# An antibody against a leucine and its charged neighbors

A single leucine stands out among the glutamates and arginines of this site on a cupin domain-containing protein from Actinomycetes. The binder is an antibody Fv. Nothing here is measured: every structure and effect is a prediction.

Target: MIGGHERVLRQTVMALTEGSTLGEHGHGGEATLLVWSGRIRLVAGADTWEGRNGDLLAVPATSHTVEALEDSAFLLTVAMA

Starting design: VH: EVQLVESGGGLVQPGGSLRLSCAASEFTFSKRHMSWVRQAPGKGLEWVSVIYVAGSTDYADSVKGRFTISRDNSKNTLYLQMNSLRAEDTGVYYCARRGKGKLDYWGQGTLVTVSS VL: DIQMTQSPSSLSASVGDRVTITCQASQDIKNYLNWYQQKPGKAPKLLIFDASNLHTGVPSRFSASGSGTDFTFTISSLQPEDIATYYCHQTDNEPWTFGQGTRLEIK

This is the structural model for those sequences.
Amino acid sequence: MIGGHERVLRQTVMALTEGSTLGEHGHGGEATLLVWSGRIRLVAGADTWEGRNGDLLAVPATSHTVEALEDSAFLLTVAMA
Amino acid sequence: EVQLVESGGGLVQPGGSLRLSCAASEFTFSKRHMSWVRQAPGKGLEWVSVIYVAGSTDYADSVKGRFTISRDNSKNTLYLQMNSLRAEDTGVYYCARRGKGKLDYWGQGTLVTVSS
Amino acid sequence: DIQMTQSPSSLSASVGDRVTITCQASQDIKNYLNWYQQKPGKAPKLLIFDASNLHTGVPSRFSASGSGTDFTFTISSLQPEDIATYYCHQTDNEPWTFGQGTRLEIK
């Protein structure tokens, strides 16, 4: 009998109105954020990243905030451990 | 119509401080990112700082550590605290509203002169 | 920082002339470029956003095009009230940077 871990890929489509934020506690594992439309700013401590339509951002494993600089939609992909 | 009115400019000596204000009206101030842009006499436009709706901020390298942008949503007012002023900070300071990928409304500016 | 270079620095033209101003970015900024007009003694005013879209209330004699690194702003038939300095402004990456400006005069 072989037991093992399967990685579960989870994807969520998110929408934020301009000026809204989404906070996220770290879950461990790898995550990406694909900006479908709009413009977002990803903030983790002192580090920031910006993305617009079609940009793919690596999401830090630590606590982070997504700020919508415009009405935005994005795809969050998480590889669960 | 959107209105932005700057105040607080004046003559100050190098090393001094000033606090600029921008009174906003005719839009929901708390839901808009806001910027300061400056213009030295006879020169072009230079972005200075932004404050986002969520409260995070960013600055041009030339003013980082000396200038602080802030806002008071209850008073519909944007501020720029300017410390350790230098002669090269002389110019007209504009308050601007950030729209989608643009600065869509501007105030008329307030003059800051840094001179001995 | 992304540098924006405008050409020419200044020009004179007659009423009715077609006027063209160019703006070059130091890197690919896609279509994230705006054009502003600043009349003497006044604040800047947005004319064109996202490379080619006219802002509300802007006369149709103003137009613009371009993408990537090279952008063009055109006044199809110059009017006396168009005396101003014109700025391009990139919004692809912060800091959002302006061109040096183009001062337009009427002969």
């Amino acid at each position: 009998m072989i037991g093992g871990h399967e990685r579960v890929l989870r994807q969520t489509v998110m929408a934020l109105t301009e000026g809204s934020t989404l906070g996220e506690h770290g879950h461990g594992g790898e995550a990406t954020l694909l900006v479908w439309s709009g413009r977002i700013r990803l903030v983790a401590g002192a580090d920031t990243w910006e993305g617009r339509n079609g940009d793919l951002l690596a999401v830090p494993a630590t606590s982070h905030t997504v700020e919508a600089l415009e009405d935005s939609a994005f795809l969050l992909t998480v590889a669960m451990a | 119509e959107v209105q932005l009115v700057e105040s607080g400019g004046g003559l100050v000596q190098p090393g001094g401080s000033l606090r600029l204000s921008c009174a906003a009206s005719e839009f929901t101030f708390s839901k808009r990112h806001m910027s300061w842009v400056r213009q030295a006499p006879g020169k072009g436009l230079e972005w200075v700082s932004v404050i986002y709706v969520a409260g995070s901020t960013d600055y041009a390298d030339s003013v980082k550590g000396r200038f602080t942008i802030s806002r008071d949503n209850s008073k519909n007012t944007l501020y720029l605290q300017m410390n350790s002023l230098r002669a090269e900070d002389t110019g007209v300071y504009y308050c601007a509203r950030r729209g989608k990928g643009k600065l869509d409304y501007w105030g008329q500016g307030t003059l800051v002169t840094v001179s001995s | 920082d992304i540098q924006m270079t405008q050409s020419p620095s200044s020009l004179s033209a007659s009423v009715g002339d077609r006027v063209t101003i160019t703006c070059q970015a130091s890197q690919d900024i896609k279509n994230y470029l705006n054009w502003y007009q600043q009349k003497p003694g006044k604040a800047p005013k947005l004319l064109i956003f996202d490379a080619s879209n006219l802002h509300t209330g802007v006369p149709s004699r103003f137009s613009a095009s371009g993408s990537g690194t090279d952008f063009t702003f055109t006044i199809s038939s110059l009017q006396p009230e168009d005396i101003a300095t014109y700025y391009c402004h990139q919004t692809d990456n912060e800091p959002w940077t302006f061109g040096q400006g183009t001062r337009l005069e009427i002969k």

Numbering is sequential along each chain. Binder residues are marked heavy or light, and unmarked residues are the target's. Each step mutates the working design, the best so far.

## Around Leu69 and the arginines

Q: Is heavy Tyr52Glu/light Asp92Glu worth pursuing for binding?

A: No, predicted binding is worse. Heavy Tyr52 rests against Arg41 and Leu69, while light Asp92 only grazes Arg39. The variant has no reliable pose, but a carboxylate is plausibly a poor replacement for a ring beside leucine.

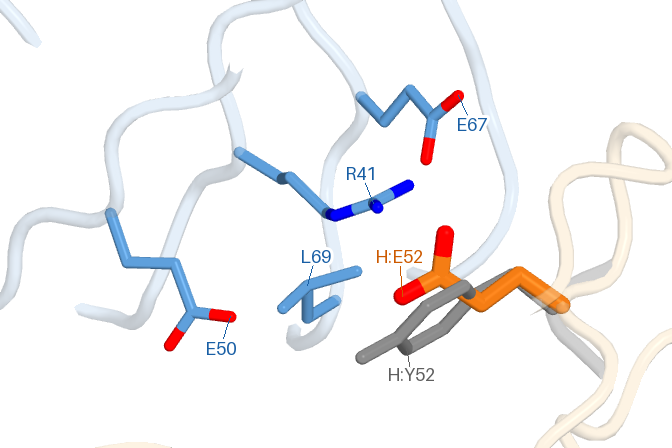
Heavy Tyr52Glu, overlaid on the earlier pose near Arg41 and Leu69, with the old side chain gray, the new orange and the target blue. Each close-up shows one of several predicted models, with close polar atoms joined by dashes; some don't hold up in repeat predictions, and the text doesn't count them.

Q: Does heavy Arg98Asp/light Tyr32Trp outperform the working design?

A: No, it is predicted to underperform. Reversing heavy Arg98's charge should ease repulsion from Arg39, while tryptophan enlarges the ring lying against Arg52. With the pose uncertain, the loss goes unexplained.

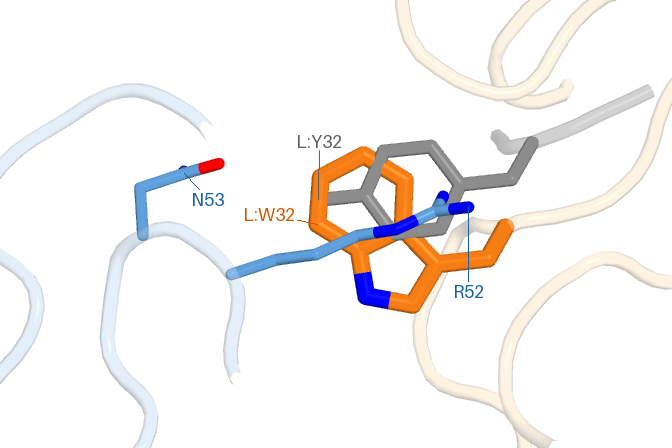
Light Tyr32Trp beside Arg52 and Asn53.

Q: Suppose heavy His33Gly/light Tyr32Met were present. Would binding be poorer?

A: Yes, it models as poorer, with no dependable pose. Heavy His33 touches Leu69 and hydrogen-bonds to its backbone, which a glycine has no side chain to do. The light-chain ring against Arg52 also goes.

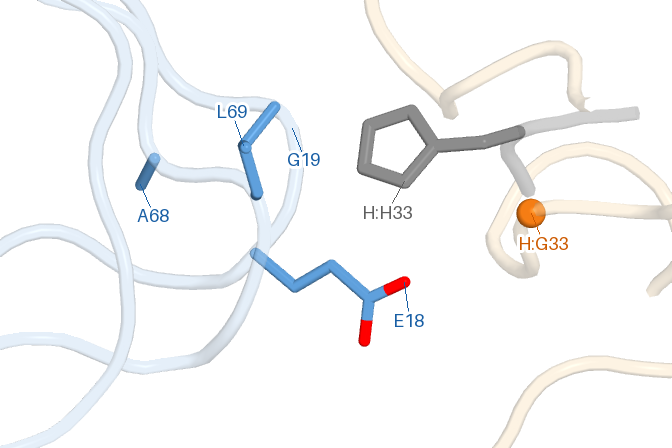
Heavy His33Gly near Glu18, Gly19 and Leu69.

Q: Is heavy Arg32Pro/light Asp92Asn worth pursuing?

A: No, expected binding falls and the pose is unresolved. The original residues merely brush Glu18 and Arg39, respectively, so contacts explain little. Proline may distort the heavy-chain loop.

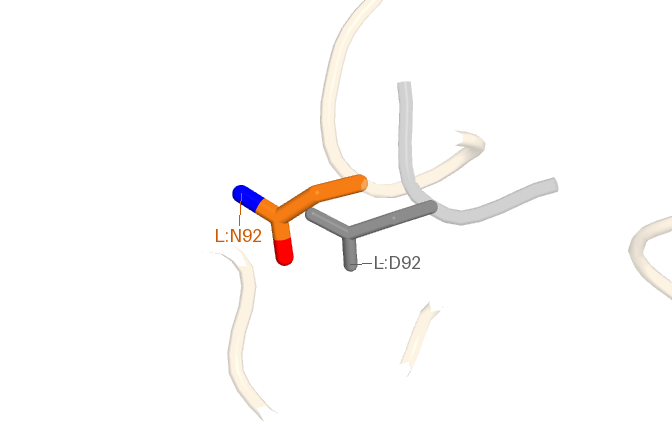
Light Asp92Asn, with no target residue close enough to draw.

Q: Does heavy Ala54Lys/heavy Lys100Ala outperform the working design?

A: No, its predicted binding is weaker. Heavy Ala54 sits against Glu67, and heavy Lys100 against Glu70. Adding a lysine near one acid removes a lysine from the other, and no trustworthy pose shows which matters.

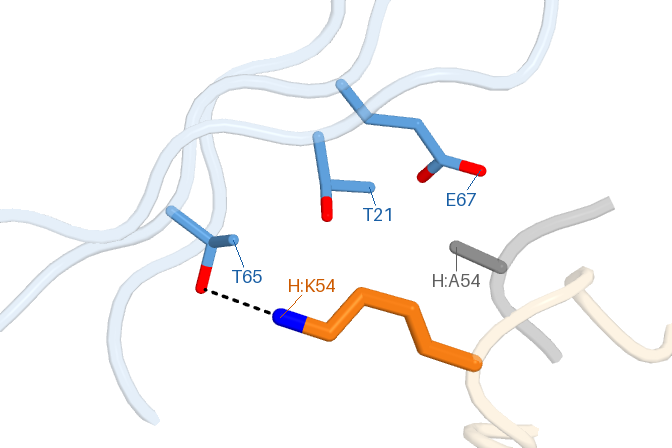
Heavy Ala54Lys near Thr21, Thr65 and Glu67.

## The Gly19 surface and the light-chain edge

Q: With heavy Tyr52Trp/heavy Val53Trp, would binding be poorer?

A: Yes, poorer by prediction. The original side chains fit against Arg41, Leu69 and Gly19. Two adjacent tryptophans may crowd that surface, though their placement is uncertain.

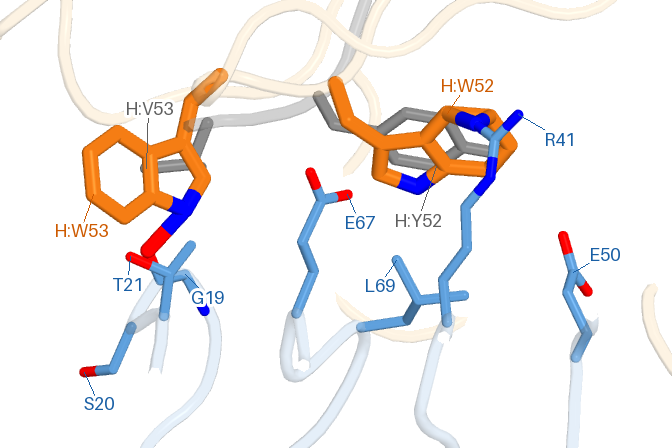
Heavy Tyr52Trp/heavy Val53Trp near Gly19, Arg41 and Leu69.

Q: Is heavy Val53Thr/light Tyr32Glu worth pursuing?

A: No, computed binding declines. Threonine makes the contact with Gly19 more polar, and glutamate replaces the ring on Arg52. A salt bridge there is conceivable, but no convincing pose supports one.

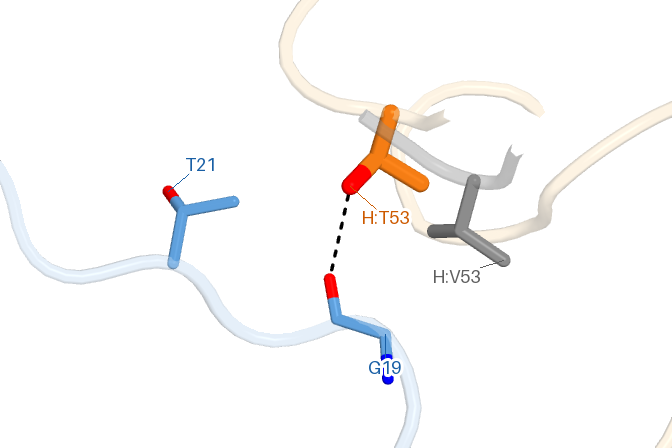
Heavy Val53Thr beside Gly19 and Thr21.

Q: Does heavy Thr57Ser/light Thr91Asp outperform the working design?

A: No, they are predicted to perform alike. Light Asp91 keeps the backbone hydrogen bond to Arg39 and adds a salt bridge to Arg52, while heavy 57 still skims Arg41. Losses elsewhere, including heavy Ser56's bond to Glu67, may offset the gains. The starting design stays.

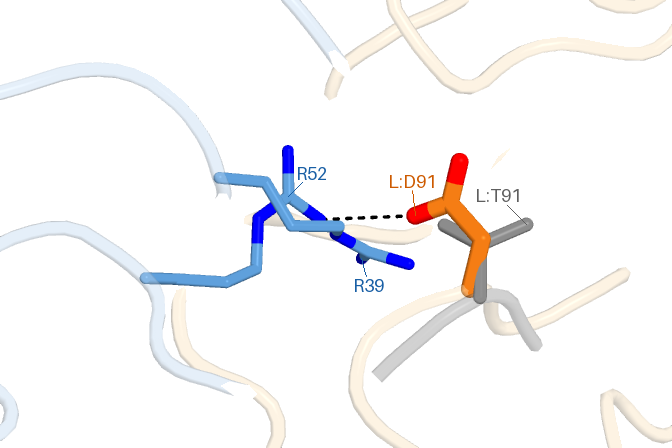
Light Thr91Asp with Arg39 and Arg52.

## Between Glu18 and Arg41

Q: Suppose heavy His33Phe/light Tyr32Leu were present. Would binding be poorer?

A: No, it is predicted to be far better. Heavy Phe33 gives up histidine's hydrogen bond but spreads across Glu18, Gly19 and Leu69. Light Leu32 leaves Arg52 and finds no lasting partner. The pose shifts, pairing heavy Asp58 with Arg41 and heavy Val53's backbone with Glu67. Broader nonpolar packing is a plausible cause, though neither mutation is tested alone. Both join the working design.

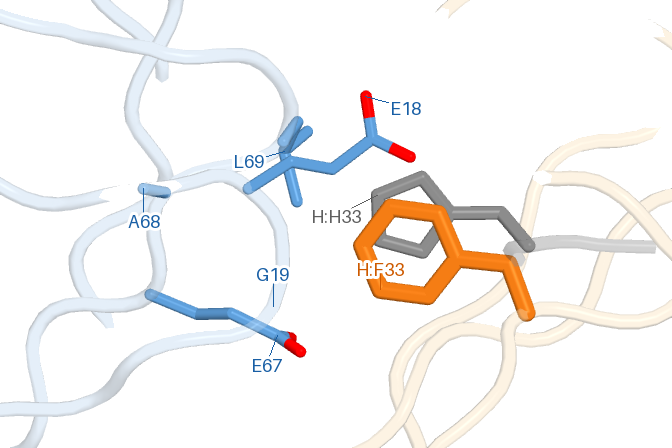
Heavy His33Phe against Glu18, Gly19 and Leu69.

Q: Is heavy Phe33Leu/heavy Tyr52Asn worth pursuing?

A: No, predicted binding is far worse, with no credible pose. Both rings on Leu69 disappear, along with the tyrosine that now hydrogen-bonds to Arg39. Smaller side chains probably cover this patch less well.

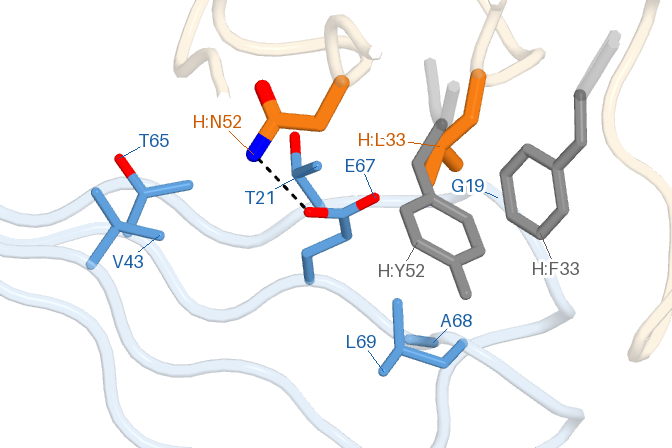
Heavy Phe33Leu/heavy Tyr52Asn near Gly19, Glu67 and Leu69.

Q: Does heavy Tyr52Phe/heavy Gly99Arg outperform the working design?

A: Yes, it is predicted to bind better. Without the hydroxyl, heavy 52 loses its bond to Arg39 but lies against Arg41 as well as Leu69. Heavy 99 hardly reaches Glu18 before or after. Two salt bridges vanish elsewhere, so the ring's fit may count for more. Both mutations carry forward.

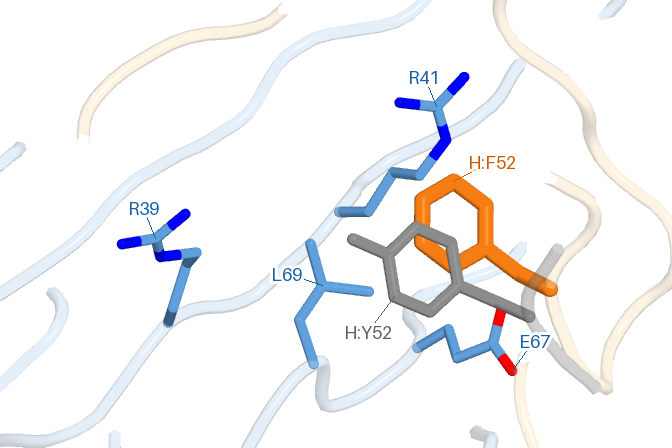
Heavy Tyr52Phe among Arg39, Arg41 and Leu69.

## Along Glu67 and the neighboring loops

Q: With heavy Val53Tyr/heavy Lys100His, would binding be poorer?

A: Yes, far poorer in the model, and the pose is in doubt. Heavy Val53 touches Gly19 and bonds to Glu67 through its backbone, while heavy Lys100 makes a backbone hydrogen bond with Glu18. Tyrosine may be too bulky, and histidine gives up most of the positive charge near this acidic patch.

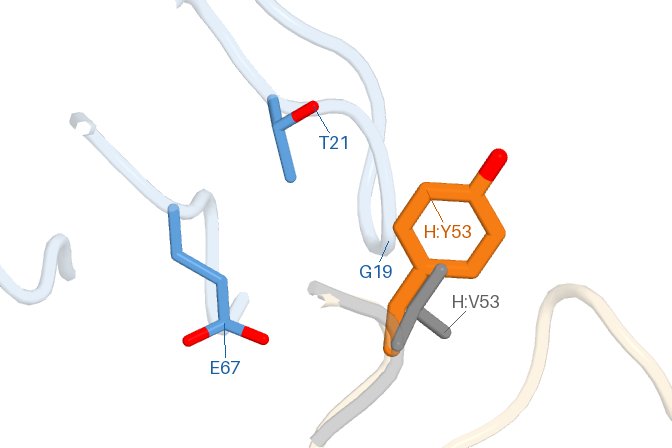
Heavy Val53Tyr near Gly19, Thr21 and Glu67.

Q: Is heavy Phe52Trp/heavy Ala54Leu worth pursuing?

A: No, modelled binding is worse. Tryptophan retains Arg41 and Leu69, and leucine keeps Glu67 while reaching Thr21, Val43 and Thr65. But the pose shifts, and heavy Ser56 and Thr57 lose their hydrogen bonds to Arg41. The extra bulk may displace the loop.

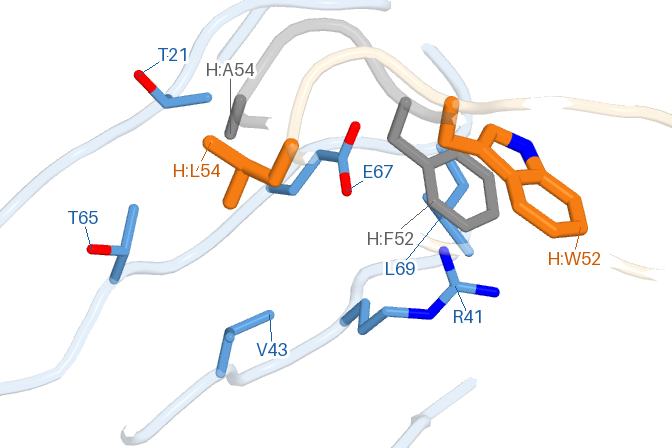
Heavy Phe52Trp/heavy Ala54Leu near Thr21, Arg41, Glu67 and Leu69.

Q: Does heavy Phe33Lys/light Asn93Asp outperform the working design?

A: No, predicted binding drops sharply, leaving no clear pose. A flexible, charged chain replaces the ring on Leu69, and an acid replaces the amide bonded to Arg52. Any charge attraction seems unable to make up for the lost packing.

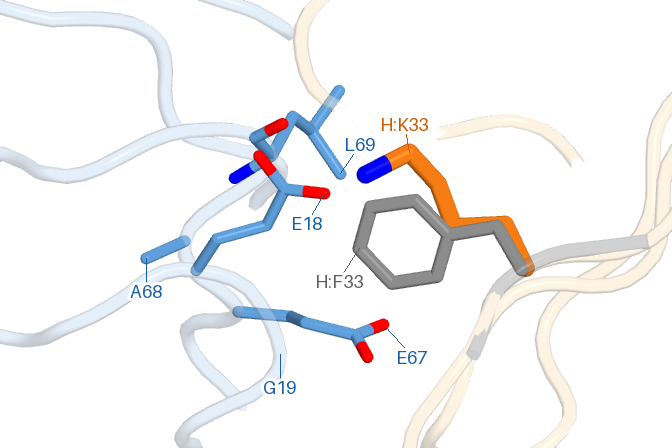
Heavy Phe33Lys, overlaid on the earlier pose near Glu18, Gly19 and Leu69.

## Glu70, Arg52 and the center

Q: Suppose heavy Gly101Arg/light Asp92Tyr were present. Would binding be poorer?

A: No, it is expected to be better. Heavy Arg101 lies along Glu70 and forms a salt bridge, where glycine had no stable contact. Light Tyr92 trades a salt bridge with Arg52 for packing against it, keeping the backbone hydrogen bond. Heavy Lys100 also regains a salt bridge to Asp71, and light Glu94 one to Arg39. Either mutation could be responsible, and both are kept.

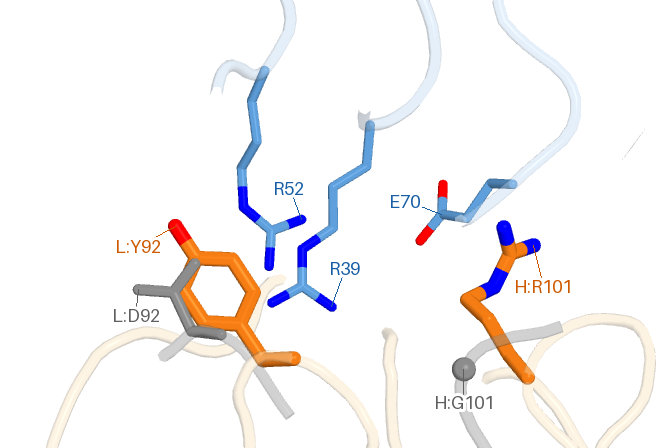
Heavy Gly101Arg/light Asp92Tyr with Arg39, Arg52 and Glu70.

Q: Is heavy Phe33His/heavy Phe52Tyr worth pursuing?

A: No, this return to the starting residues is predicted to bind far worse. Histidine recovers its bond to Leu69's backbone but packs only against Glu18, and tyrosine keeps Leu69 but leaves Arg41. Heavy Val53 and Ala54 lose their backbone bonds to Glu67. The phenylalanines evidently matter, at least as a pair.

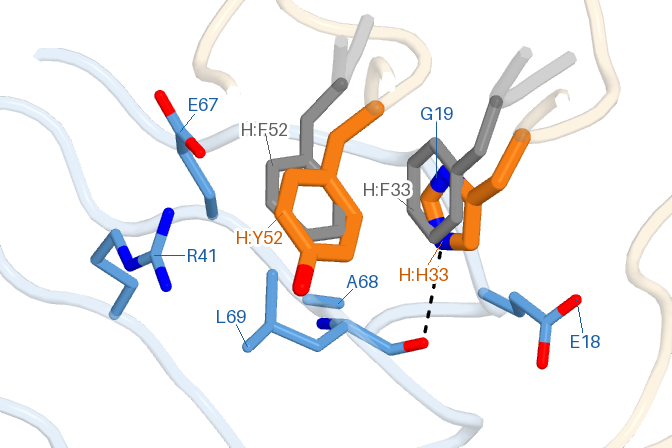
Heavy Phe33His/heavy Phe52Tyr near Glu18, Arg41, Glu67 and Leu69.

Q: Does heavy Phe52Ser/heavy Arg101Lys outperform the working design?

A: No, it is predicted to fall far behind. Serine bonds to Glu67 but abandons Arg41 and Leu69. Lysine preserves the Glu70 contacts yet sits near the like-charged Arg52. Heavy Asp58's salt bridge and light Tyr92's packing also go. Losing the ring is a likely contributor.

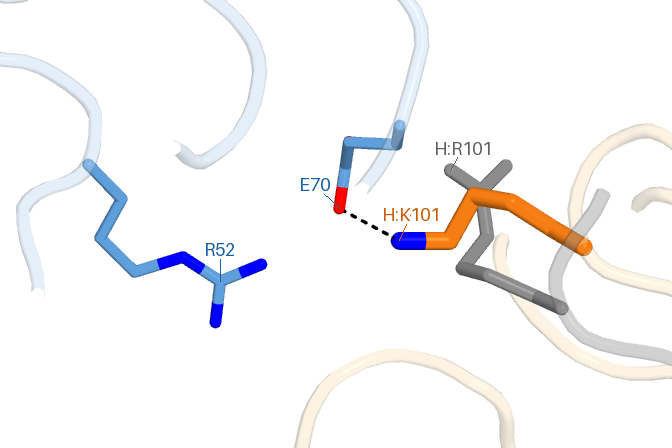
Heavy Arg101Lys with Arg52 and Glu70.

## What the target wants

The best design, predicted to bind far better than the start and with a confidently modelled interface, combines heavy His33Phe/Tyr52Phe/Gly99Arg/Gly101Arg with light Tyr32Leu/Asp92Tyr.

Final design: VH: EVQLVESGGGLVQPGGSLRLSCAASEFTFSKRFMSWVRQAPGKGLEWVSVIFVAGSTDYADSVKGRFTISRDNSKNTLYLQMNSLRAEDTGVYYCARRRKRKLDYWGQGTLVTVSS VL: DIQMTQSPSSLSASVGDRVTITCQASQDIKNLLNWYQQKPGKAPKLLIFDASNLHTGVPSRFSASGSGTDFTFTISSLQPEDIATYYCHQTYNEPWTFGQGTRLEIK

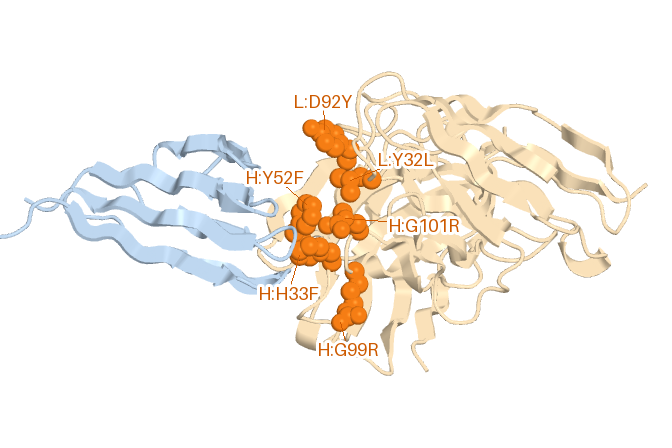
The final complex, target pale blue and binder pale orange, with side chains that differ from the start as orange spheres.

The predictions favor phenylalanines at heavy 33 and 52, covering Leu69 from the Gly19 and Arg41 sides. Beside them, compact heavy Val53 and Ala54 offer their backbones to Glu67.

Around that center, the favored design matches charges: heavy Asp58 with Arg41, heavy Lys100 with Asp71, heavy Arg101 with Glu70 and light Glu94 with Arg39. Arg52 takes a ring from light Tyr92 and a hydrogen bond from light Asn93.

Because mutations come in pairs, individual preferences remain inferences. Still, the predictions argue against small or charged replacements for the central rings, against extra bulk at heavy 52 to 54, and against trading packing on Leu69 for a hydrogen bond.